The target is a hemerythrin-like domain-containing protein from a hydrothermal vent metagenome.

Target sequence: MALIKWSEERHMLGIGEVDSQHRRLIDVVNGLQAALSEGQAKEVVCNFLSVMEEYSRNHFSYEEELMLSLGYHGYSAKKREHESFLRQLETLSREYRLGNMTVSMNTLNFLKDWLDHHIVNEDREYSPYTQHHGKGVA

Starting minibinder sequence: MARRRRRSRRLRRKARRLLRMLRAFADEIPFDDDERRRLRKFYERLDALMDAVEDDDDDDDDRAQRLLDGMMDYEVFIARIAQRRRRRRRRR

Predicted complex (target, then binder):
Amino acid sequence: MALIKWSEERHMLGIGEVDSQHRRLIDVVNGLQAALSEGQAKEVVCNFLSVMEEYSRNHFSYEEELMLSLGYHGYSAKKREHESFLRQLETLSREYRLGNMTVSMNTLNFLKDWLDHHIVNEDREYSPYTQHHGKGVA
Amino acid sequence: MARRRRRSRRLRRKARRLLRMLRAFADEIPFDDDERRRLRKFYERLDALMDAVEDDDDDDDDRAQRLLDGMMDYEVFIARIAQRRRRRRRRR
Repeated sequence: MALIKWSEERHMLGIGEVDSQHRRLIDVVNGLQAALSEGQAKEVVCNFLSVMEEYSRNHFSYEEELMLSLGYHGYSAKKREHESFLRQLETLSREYRLGNMTVSMNTLNFLKDWLDHHIVNEDREYSPYTQHHGKGVA
Repeated sequence: MARRRRRSRRLRRKARRLLRMLRAFADEIPFDDDERRRLRKFYERLDALMDAVEDDDDDDDDRAQRLLDGMMDYEVFIARIAQRRRRRRRRR
């Protein structure tokens, strides 16, 4: 499946910390496709997945706290989407450890598409709130 | 002291595990001189970030995030090397 190409027009929200975290997640997910396809050592890939899981949890917590501070009414739906991503990441880790390469690659491709779509939607969902509320916070 | 120290210890353990694996990985992959130099800088940066997290238990979420950022930056570096080598193999 195609790599996610970072596009400032499509992906940048204008929130520096969030944009930075999104860029890192996109880069790692793209890199994991190559690592899985090359048959990298199992321990190396498992550790990448463990670090990515911890990073994703912190990233989603950051976004959820930001959404609450802004009064964004879609918080609960977004939190459920975040939990679904983390479950799929757990599935990728488990199936890779078990040696199910077909399931692992399919799950990674789903996660890549989910991530791209999710980041783009955040521009439309809560970014306008930062334009209004960011002035009031400063 | 409790929850922030537990998170900090967990993150430091993950970072140490990452560094050990990267040593083993570097021994298996013939990095060129430039790649080895960049890898050494990542080791030094991660060590400093791990020390910062341990030294200031009260200060927390920002330092934990910086350690996580550093770990991710390193994983991106390694992943890009794997991608570049995959592309070379496919051209042959």

All structures are computed, and whether a replacement strengthens, weakens or preserves binding is likewise a prediction rather than a measurement.

## Trial 1: R38→E, M71→S and Q83→R

The predicted effect of R38→E, M71→S and Q83→R on binding is strongly detrimental, and the variant cannot be placed reliably on the target. In the starting binder, R38 on helix 2 makes no lasting contact, while on helix 3, M71 rests against target V51 and Q83 grazes target A34. Serine plausibly gives up a hydrophobic contact, but the three effects cannot be separated. The starting design remains the parent sequence.

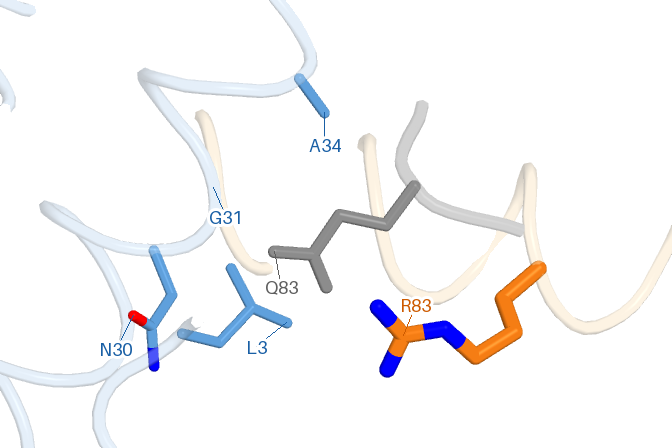
Q83→R, laid onto the earlier pose near target L3, N30, G31 and A34, with the old side chain gray, the new one orange and target residues blue. Throughout, dashed lines are the polar contacts of just the one model drawn; the text goes by what most predictions agree on, which may be fewer bonds.

## Trial 2: V76→Y

If V76→Y is made, the parent sequence is expected to be much the better binder, and is therefore kept. Valine on helix 3 sits against target D27 and V28, whereas the tyrosine variant has no dependable bound arrangement. A large ring with a hydroxyl group may be hard to accommodate so close to the target helix.

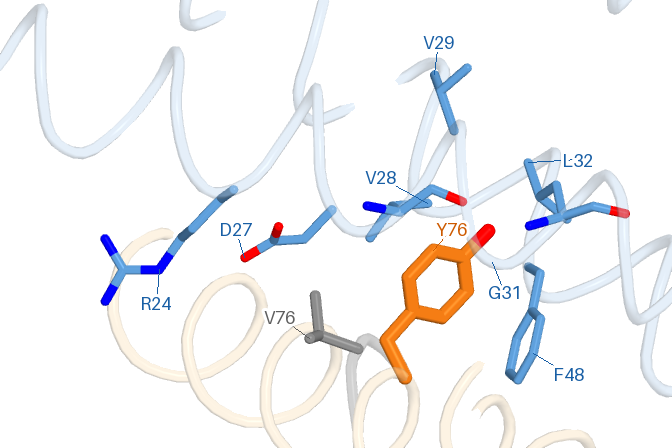
V76→Y, laid onto the earlier pose near target D27, V28, G31 and F48.

## Trial 3: L22→H

As a variant of the parent sequence, L22→H is a stronger predicted binder, and it is carried forward. Neither side chain at this helix 1 position holds a steady contact with the target. Binder Q65 gains a hydrogen bond to target N58, so the benefit may be indirect; the local contacts do not explain it.

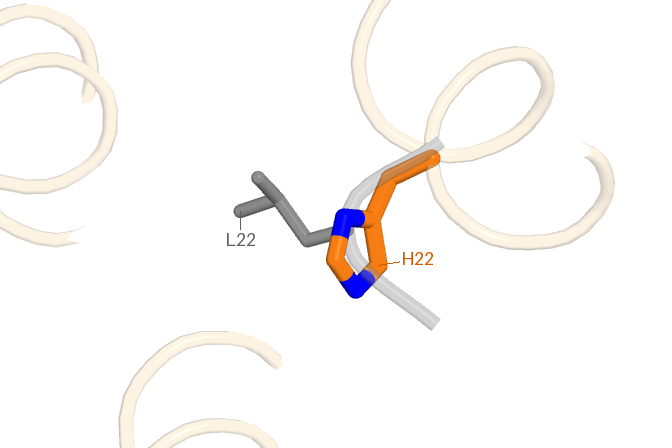
L22→H, with no target residue close enough to be drawn.

## Trial 4: K14→Q, E75→D and R86→E

The variant combining K14→Q, E75→D and R86→E is predicted to be severely impaired, with no credible docking position, and is discarded. In the parent sequence, K14 on helix 1 hydrogen-bonds to target S50 and lies against E54. On helix 3, E75 contacts target N47, F48 and V51, and R86 forms a salt bridge with target E38. Removing positive charge opposite acidic residues could be costly, as could shortening residue 75, but no single cause is isolated.

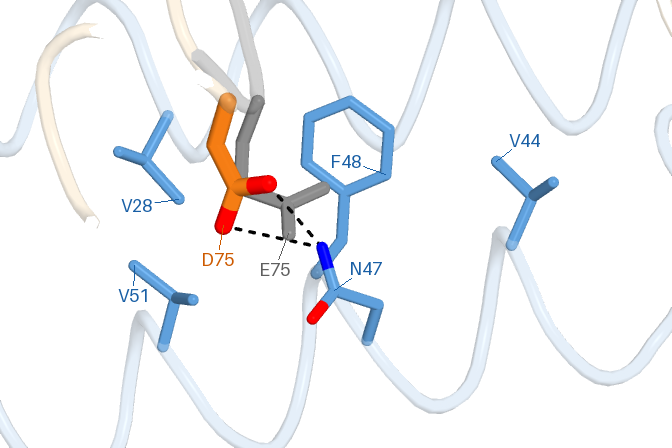
E75→D beside target N47, F48 and V51.

## Trial 5: M72→I

With M72→I, the modelled interface binds far worse, and the parent sequence stands. Methionine reaches from helix 3 into a largely hydrophobic patch formed by target R24, L25, V28, V51 and Y55. The isoleucine variant yields no trustworthy complex. Since both residues are nonpolar and similar in size, shape is the likelier difficulty.

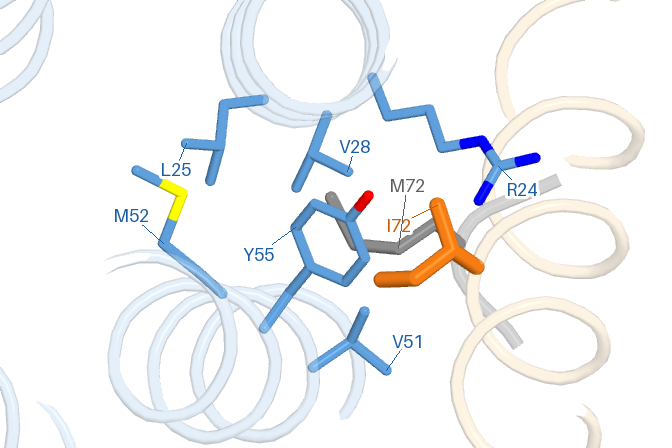
M72→I among target R24, L25, V28, V51 and Y55.

## Trial 6: K14→L, M21→K and L68→Q

Together, K14→L, M21→K and L68→Q appear to hurt predicted binding greatly, and none is retained. Binder L14 still touches target S50 but loses the hydrogen bond and the contact with E54. M21 on helix 1 lies against target E43, V44 and N47, whereas lysine only brushes N47. On helix 3, Q68 keeps leucine's contacts with target Y55 and N58 and hydrogen-bonds to the E54 backbone. The binder shifts, and its Q83 leaves target A34. Lost nonpolar contact may contribute, although the replacements are confounded.

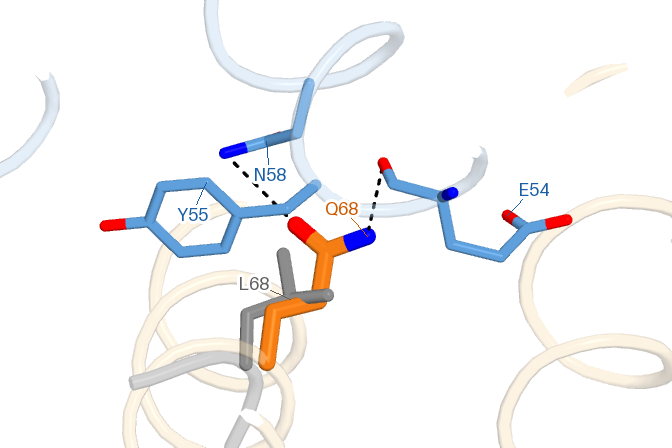
L68→Q beside target E54, Y55 and N58.

## Trial 7: M72→V

The computed effect of M72→V on binding is favorable, and the variant becomes the parent sequence. Valine keeps methionine's contacts with target R24, V28 and Y55 but no longer reaches L25 or V51. Binder M71 and E75 also leave target V51, and binder V76 leaves V28. In exchange, binder Q65 meets target Q21, and binder R86 hydrogen-bonds to the backbone of target E38.

Valine and isoleucine both branch at the β-carbon, so branching alone cannot explain trial 5. Perhaps the compact valine lets helix 3 settle where isoleucine's extra carbon would obstruct it.

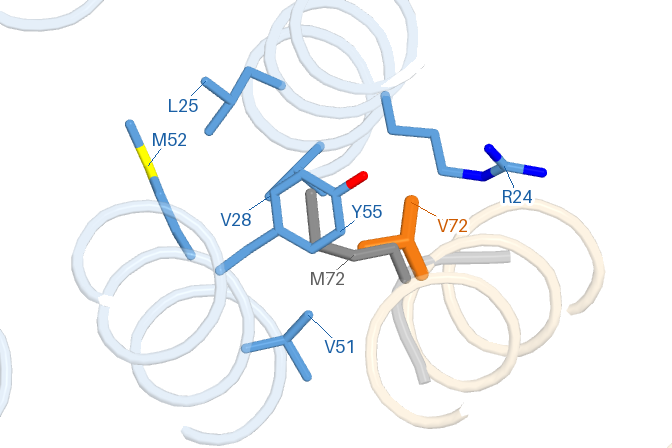
M72→V among target R24, L25, V28, V51 and Y55.

## Trial 8: R66→H

If R66→H is introduced, the parent sequence is predicted to remain the better binder, so arginine stays. R66 on helix 3 forms a salt bridge with target E17, while the shorter, mostly neutral histidine makes no persistent contact. Binder M21 also loses target N47. The missing charge pair is the simplest explanation.

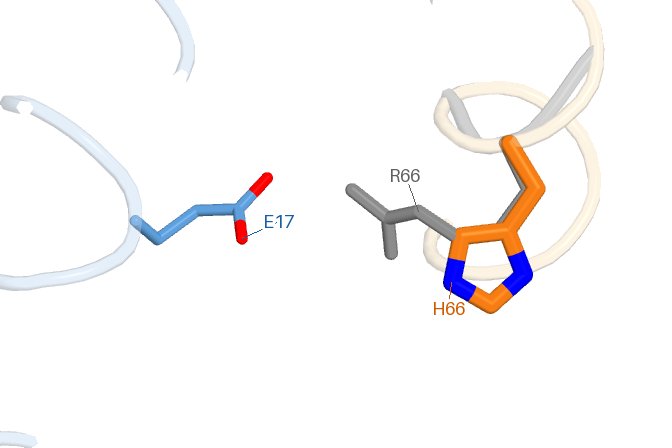
R66→H near target E17.

## Trial 9: D69→E

The D69→E variant is a much weaker predicted binder and is set aside. Both acids at this helix 3 position form a salt bridge with target R24, but glutamate loses the hydrogen bond to target Y55 and lies near the like-charged E17. Binder Q65 also loses target Q21 and Y55. New contacts with target V51 and G31 evidently do not compensate. The site appears to require the length of aspartate as well as its charge.

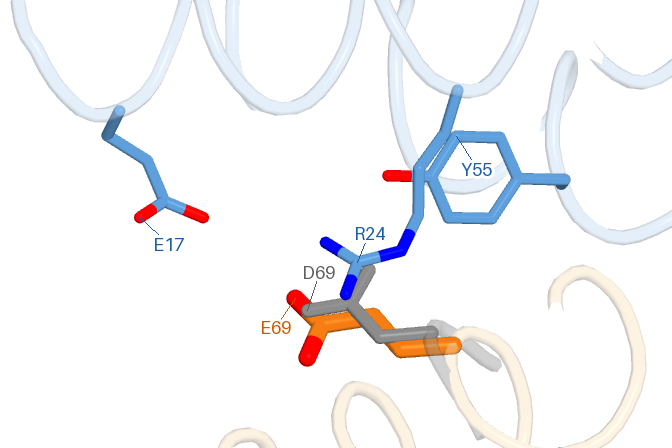
D69→E among target E17, R24 and Y55.

## Trial 10: E75→M

For E75→M, the computed verdict is an improved binder, which becomes the parent sequence. Glutamate lies against target N47 and F48 and hydrogen-bonds to the F48 backbone. Methionine gives up that bond, keeps both neighbors and adds target V51. A flexible nonpolar side chain probably suits this hydrophobic surface better than a carboxylate, which is costly to strip of water.

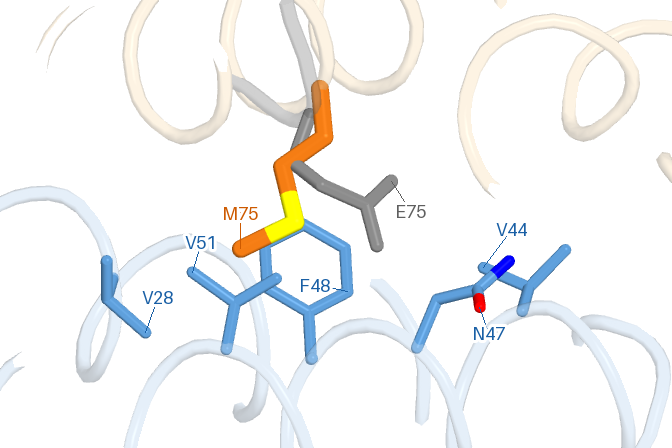
E75→M beside target N47, F48 and V51.

## Trial 11: D62→R

With D62→R, the interface is predicted to bind about as well as before, and the parent sequence is unchanged. Neither residue at this helix 3 position engages the target steadily, which probably explains why charge reversal is tolerated. Binder R86 loses its hydrogen bond to the target E38 backbone at no evident cost.

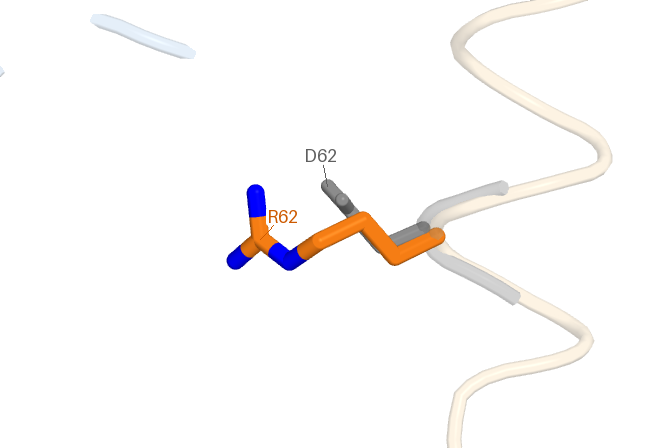
D62→R, with no target residue within drawing range.

## Trial 12: A26→Q

A26→Q seems neutral for predicted binding and is not adopted. Both alanine and glutamine at this helix 1 position lack a lasting target contact. The salt bridge between binder R80 and target D27 disappears, suggesting that this pair is not essential.

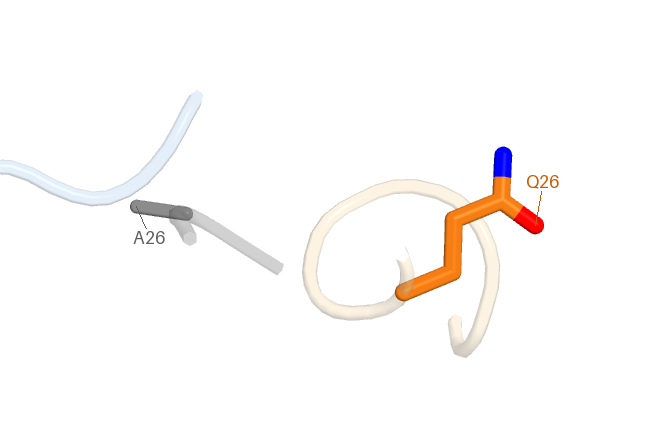
A26→Q, with the old binder laid onto the new pose and no target residue near enough to show.

## Trial 13: L11→R, F25→L and V76→F

The predicted effect of L11→R, F25→L and V76→F is highly unfavorable, leaving no well-defined complex, and the parent sequence is kept. On helix 1 of that sequence, L11 rests against target E54 and F25 against target Q40 and V44; on helix 3, V76 meets target D27. Another aromatic residue at 76 recalls trial 2, but altering the helix 1 contacts could matter as much.

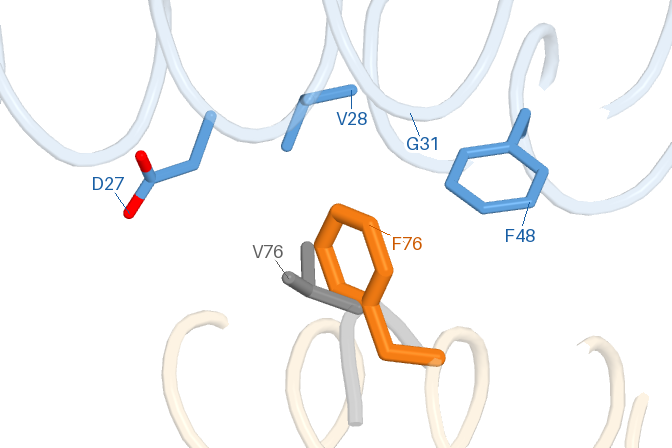
V76→F near target D27, V28, G31 and F48.

## Trial 14: K14→R, A64→P and V76→F

If K14→R, A64→P and V76→F are combined, the parent sequence is expected to bind better, and it is retained. Arginine keeps lysine's salt bridge with target E54 and adds one with E53, but loses the hydrogen bond to S50. Proline, replacing an alanine without steady contacts, skims target N58 and may distort helix 3. Binder F76 reaches target G31 and F48 as well as D27, so a ring can fit here in the model.

Elsewhere, binder R3 and R17 approach the like-charged target K79 and R97, and binder R66 loses its salt bridge with target E17. The decline cannot be assigned to one replacement.

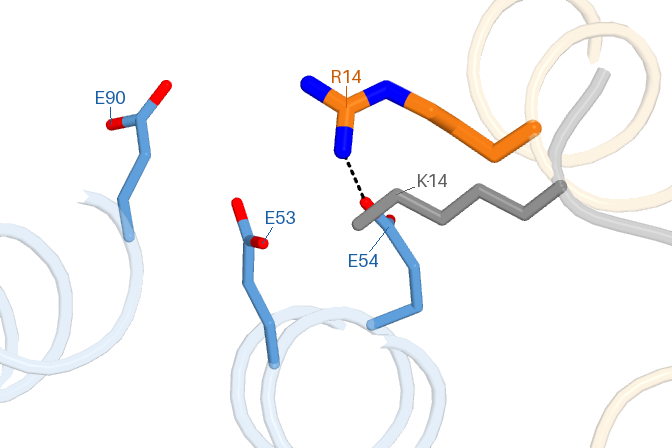
K14→R, with the old binder laid onto the new pose, near target E53, E54 and E90.

## Trial 15: A15→L, A64→V and A82→L

The variant carrying A15→L, A64→V and A82→L is a stronger predicted binder, and all three pass into the parent sequence. Their direct contacts are sparse. L15 on helix 1, like the alanine before it, has none that persists. On helix 3, V64 now grazes target N58, and L82 lightly touches target E38 in addition to Q40.

Binder L18 gains a contact with target S50 and binder H22 a hydrogen bond to target N47, while binder R10 loses its salt bridge with target E54 but escapes the like-charged R57. The larger side chains may adjust how the helices sit, though none can be credited individually.

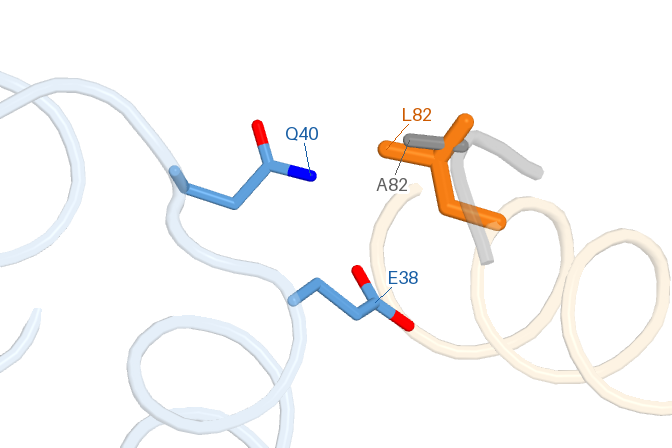
A82→L beside target E38 and Q40.

## Trial 16: K14→R, D62→R and A79→L

The computed verdict on K14→R, D62→R and A79→L is an impaired binder, so the parent sequence stands. Binder R14 preserves the salt bridge with target E54 but approaches the positive R57, and binder R62 again makes no steady contact. On helix 3, leucine presses against target G31, Q40 and F48, where A79 only brushes G31 and F48.

Contacts along helix 1 rearrange: binder L11 leaves target E54, and binder H22 loses its hydrogen bond to target N47. Because D62→R was neutral earlier, repulsion at 14 or added bulk at 79 is the likelier cause.

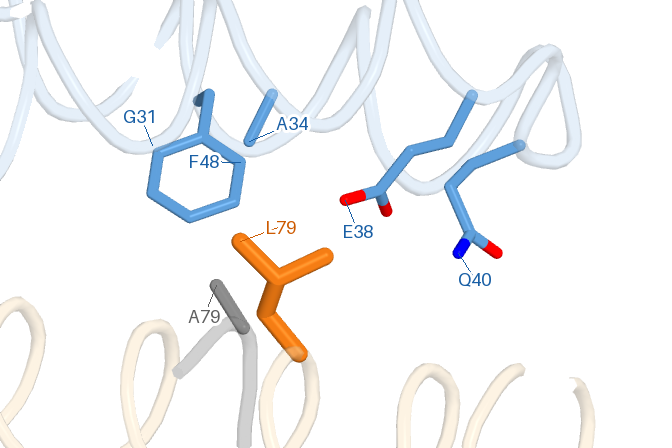
A79→L near target G31, Q40 and F48.

## Trial 17: D61→S

With D61→S, the modelled interface binds essentially no differently, and the parent sequence is kept. Aspartate on helix 3 lies near the like-charged target E65, while serine makes no steady contact. The repulsion it removes is presumably weak.

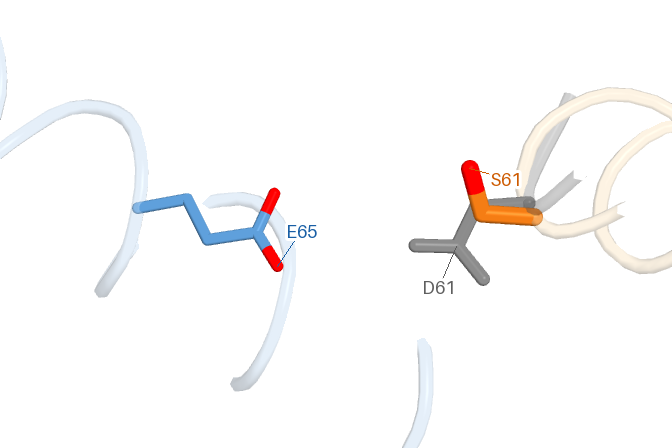
D61→S near target E65.

## The resulting design and the target's preferences

The best design comes from trial 15 and carries A15→L, L22→H, A64→V, M72→V, E75→M and A82→L. It is predicted to bind far better than the starting design, with a confidently modelled interface.

Final sequence: MARRRRRSRRLRRKLRRLLRMHRAFADEIPFDDDERRRLRKFYERLDALMDAVEDDDDDDDDRVQRLLDGMVDYMVFIARILQRRRRRRRRR

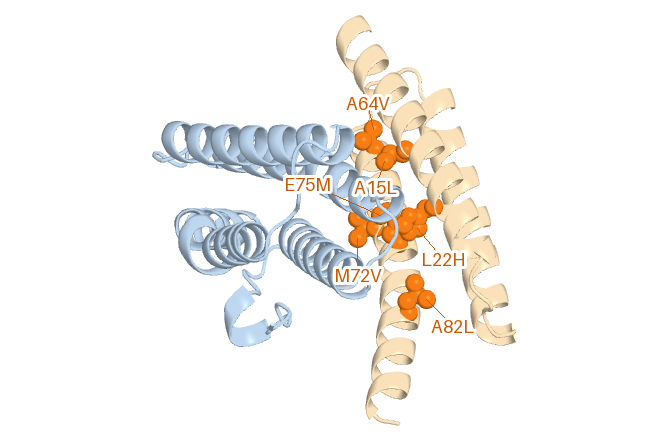
The final complex, with the target pale blue, the binder pale orange and side chains that differ from the start as orange spheres.

The predictions favor a binder whose helix 3 presents well-fitted nonpolar side chains: a compact valine at 72 against target R24, V28 and Y55, methionine at 75 against target N47, F48 and V51, and valine at 76 beside target D27. Around these, they favor aspartate at binder position 69, bridging target R24 and Y55, and arginine at 66 opposite target E17. Binder Q65, L68 and D73 also contact this region, though their individual contributions are untested.

Helix 1 supplies the other side of the interface, with binder L11 and K14 at target E54, L18 and H22 at target N47, and F25 at target Q40 and V44. Histidine is favored over leucine at 22, whereas the evidence for keeping 11, 14 and 25 comes only from combined replacements. Binder positions 26, 61 and 62 tolerate the changes tried.

The predictions disfavor histidine at 66, glutamate at 69, isoleucine at 72 and tyrosine at 76, and less conclusively phenylalanine at 76 and arginine at 14. At the center of this interface, side-chain length and shape appear to matter enough that even a conservative replacement can be costly.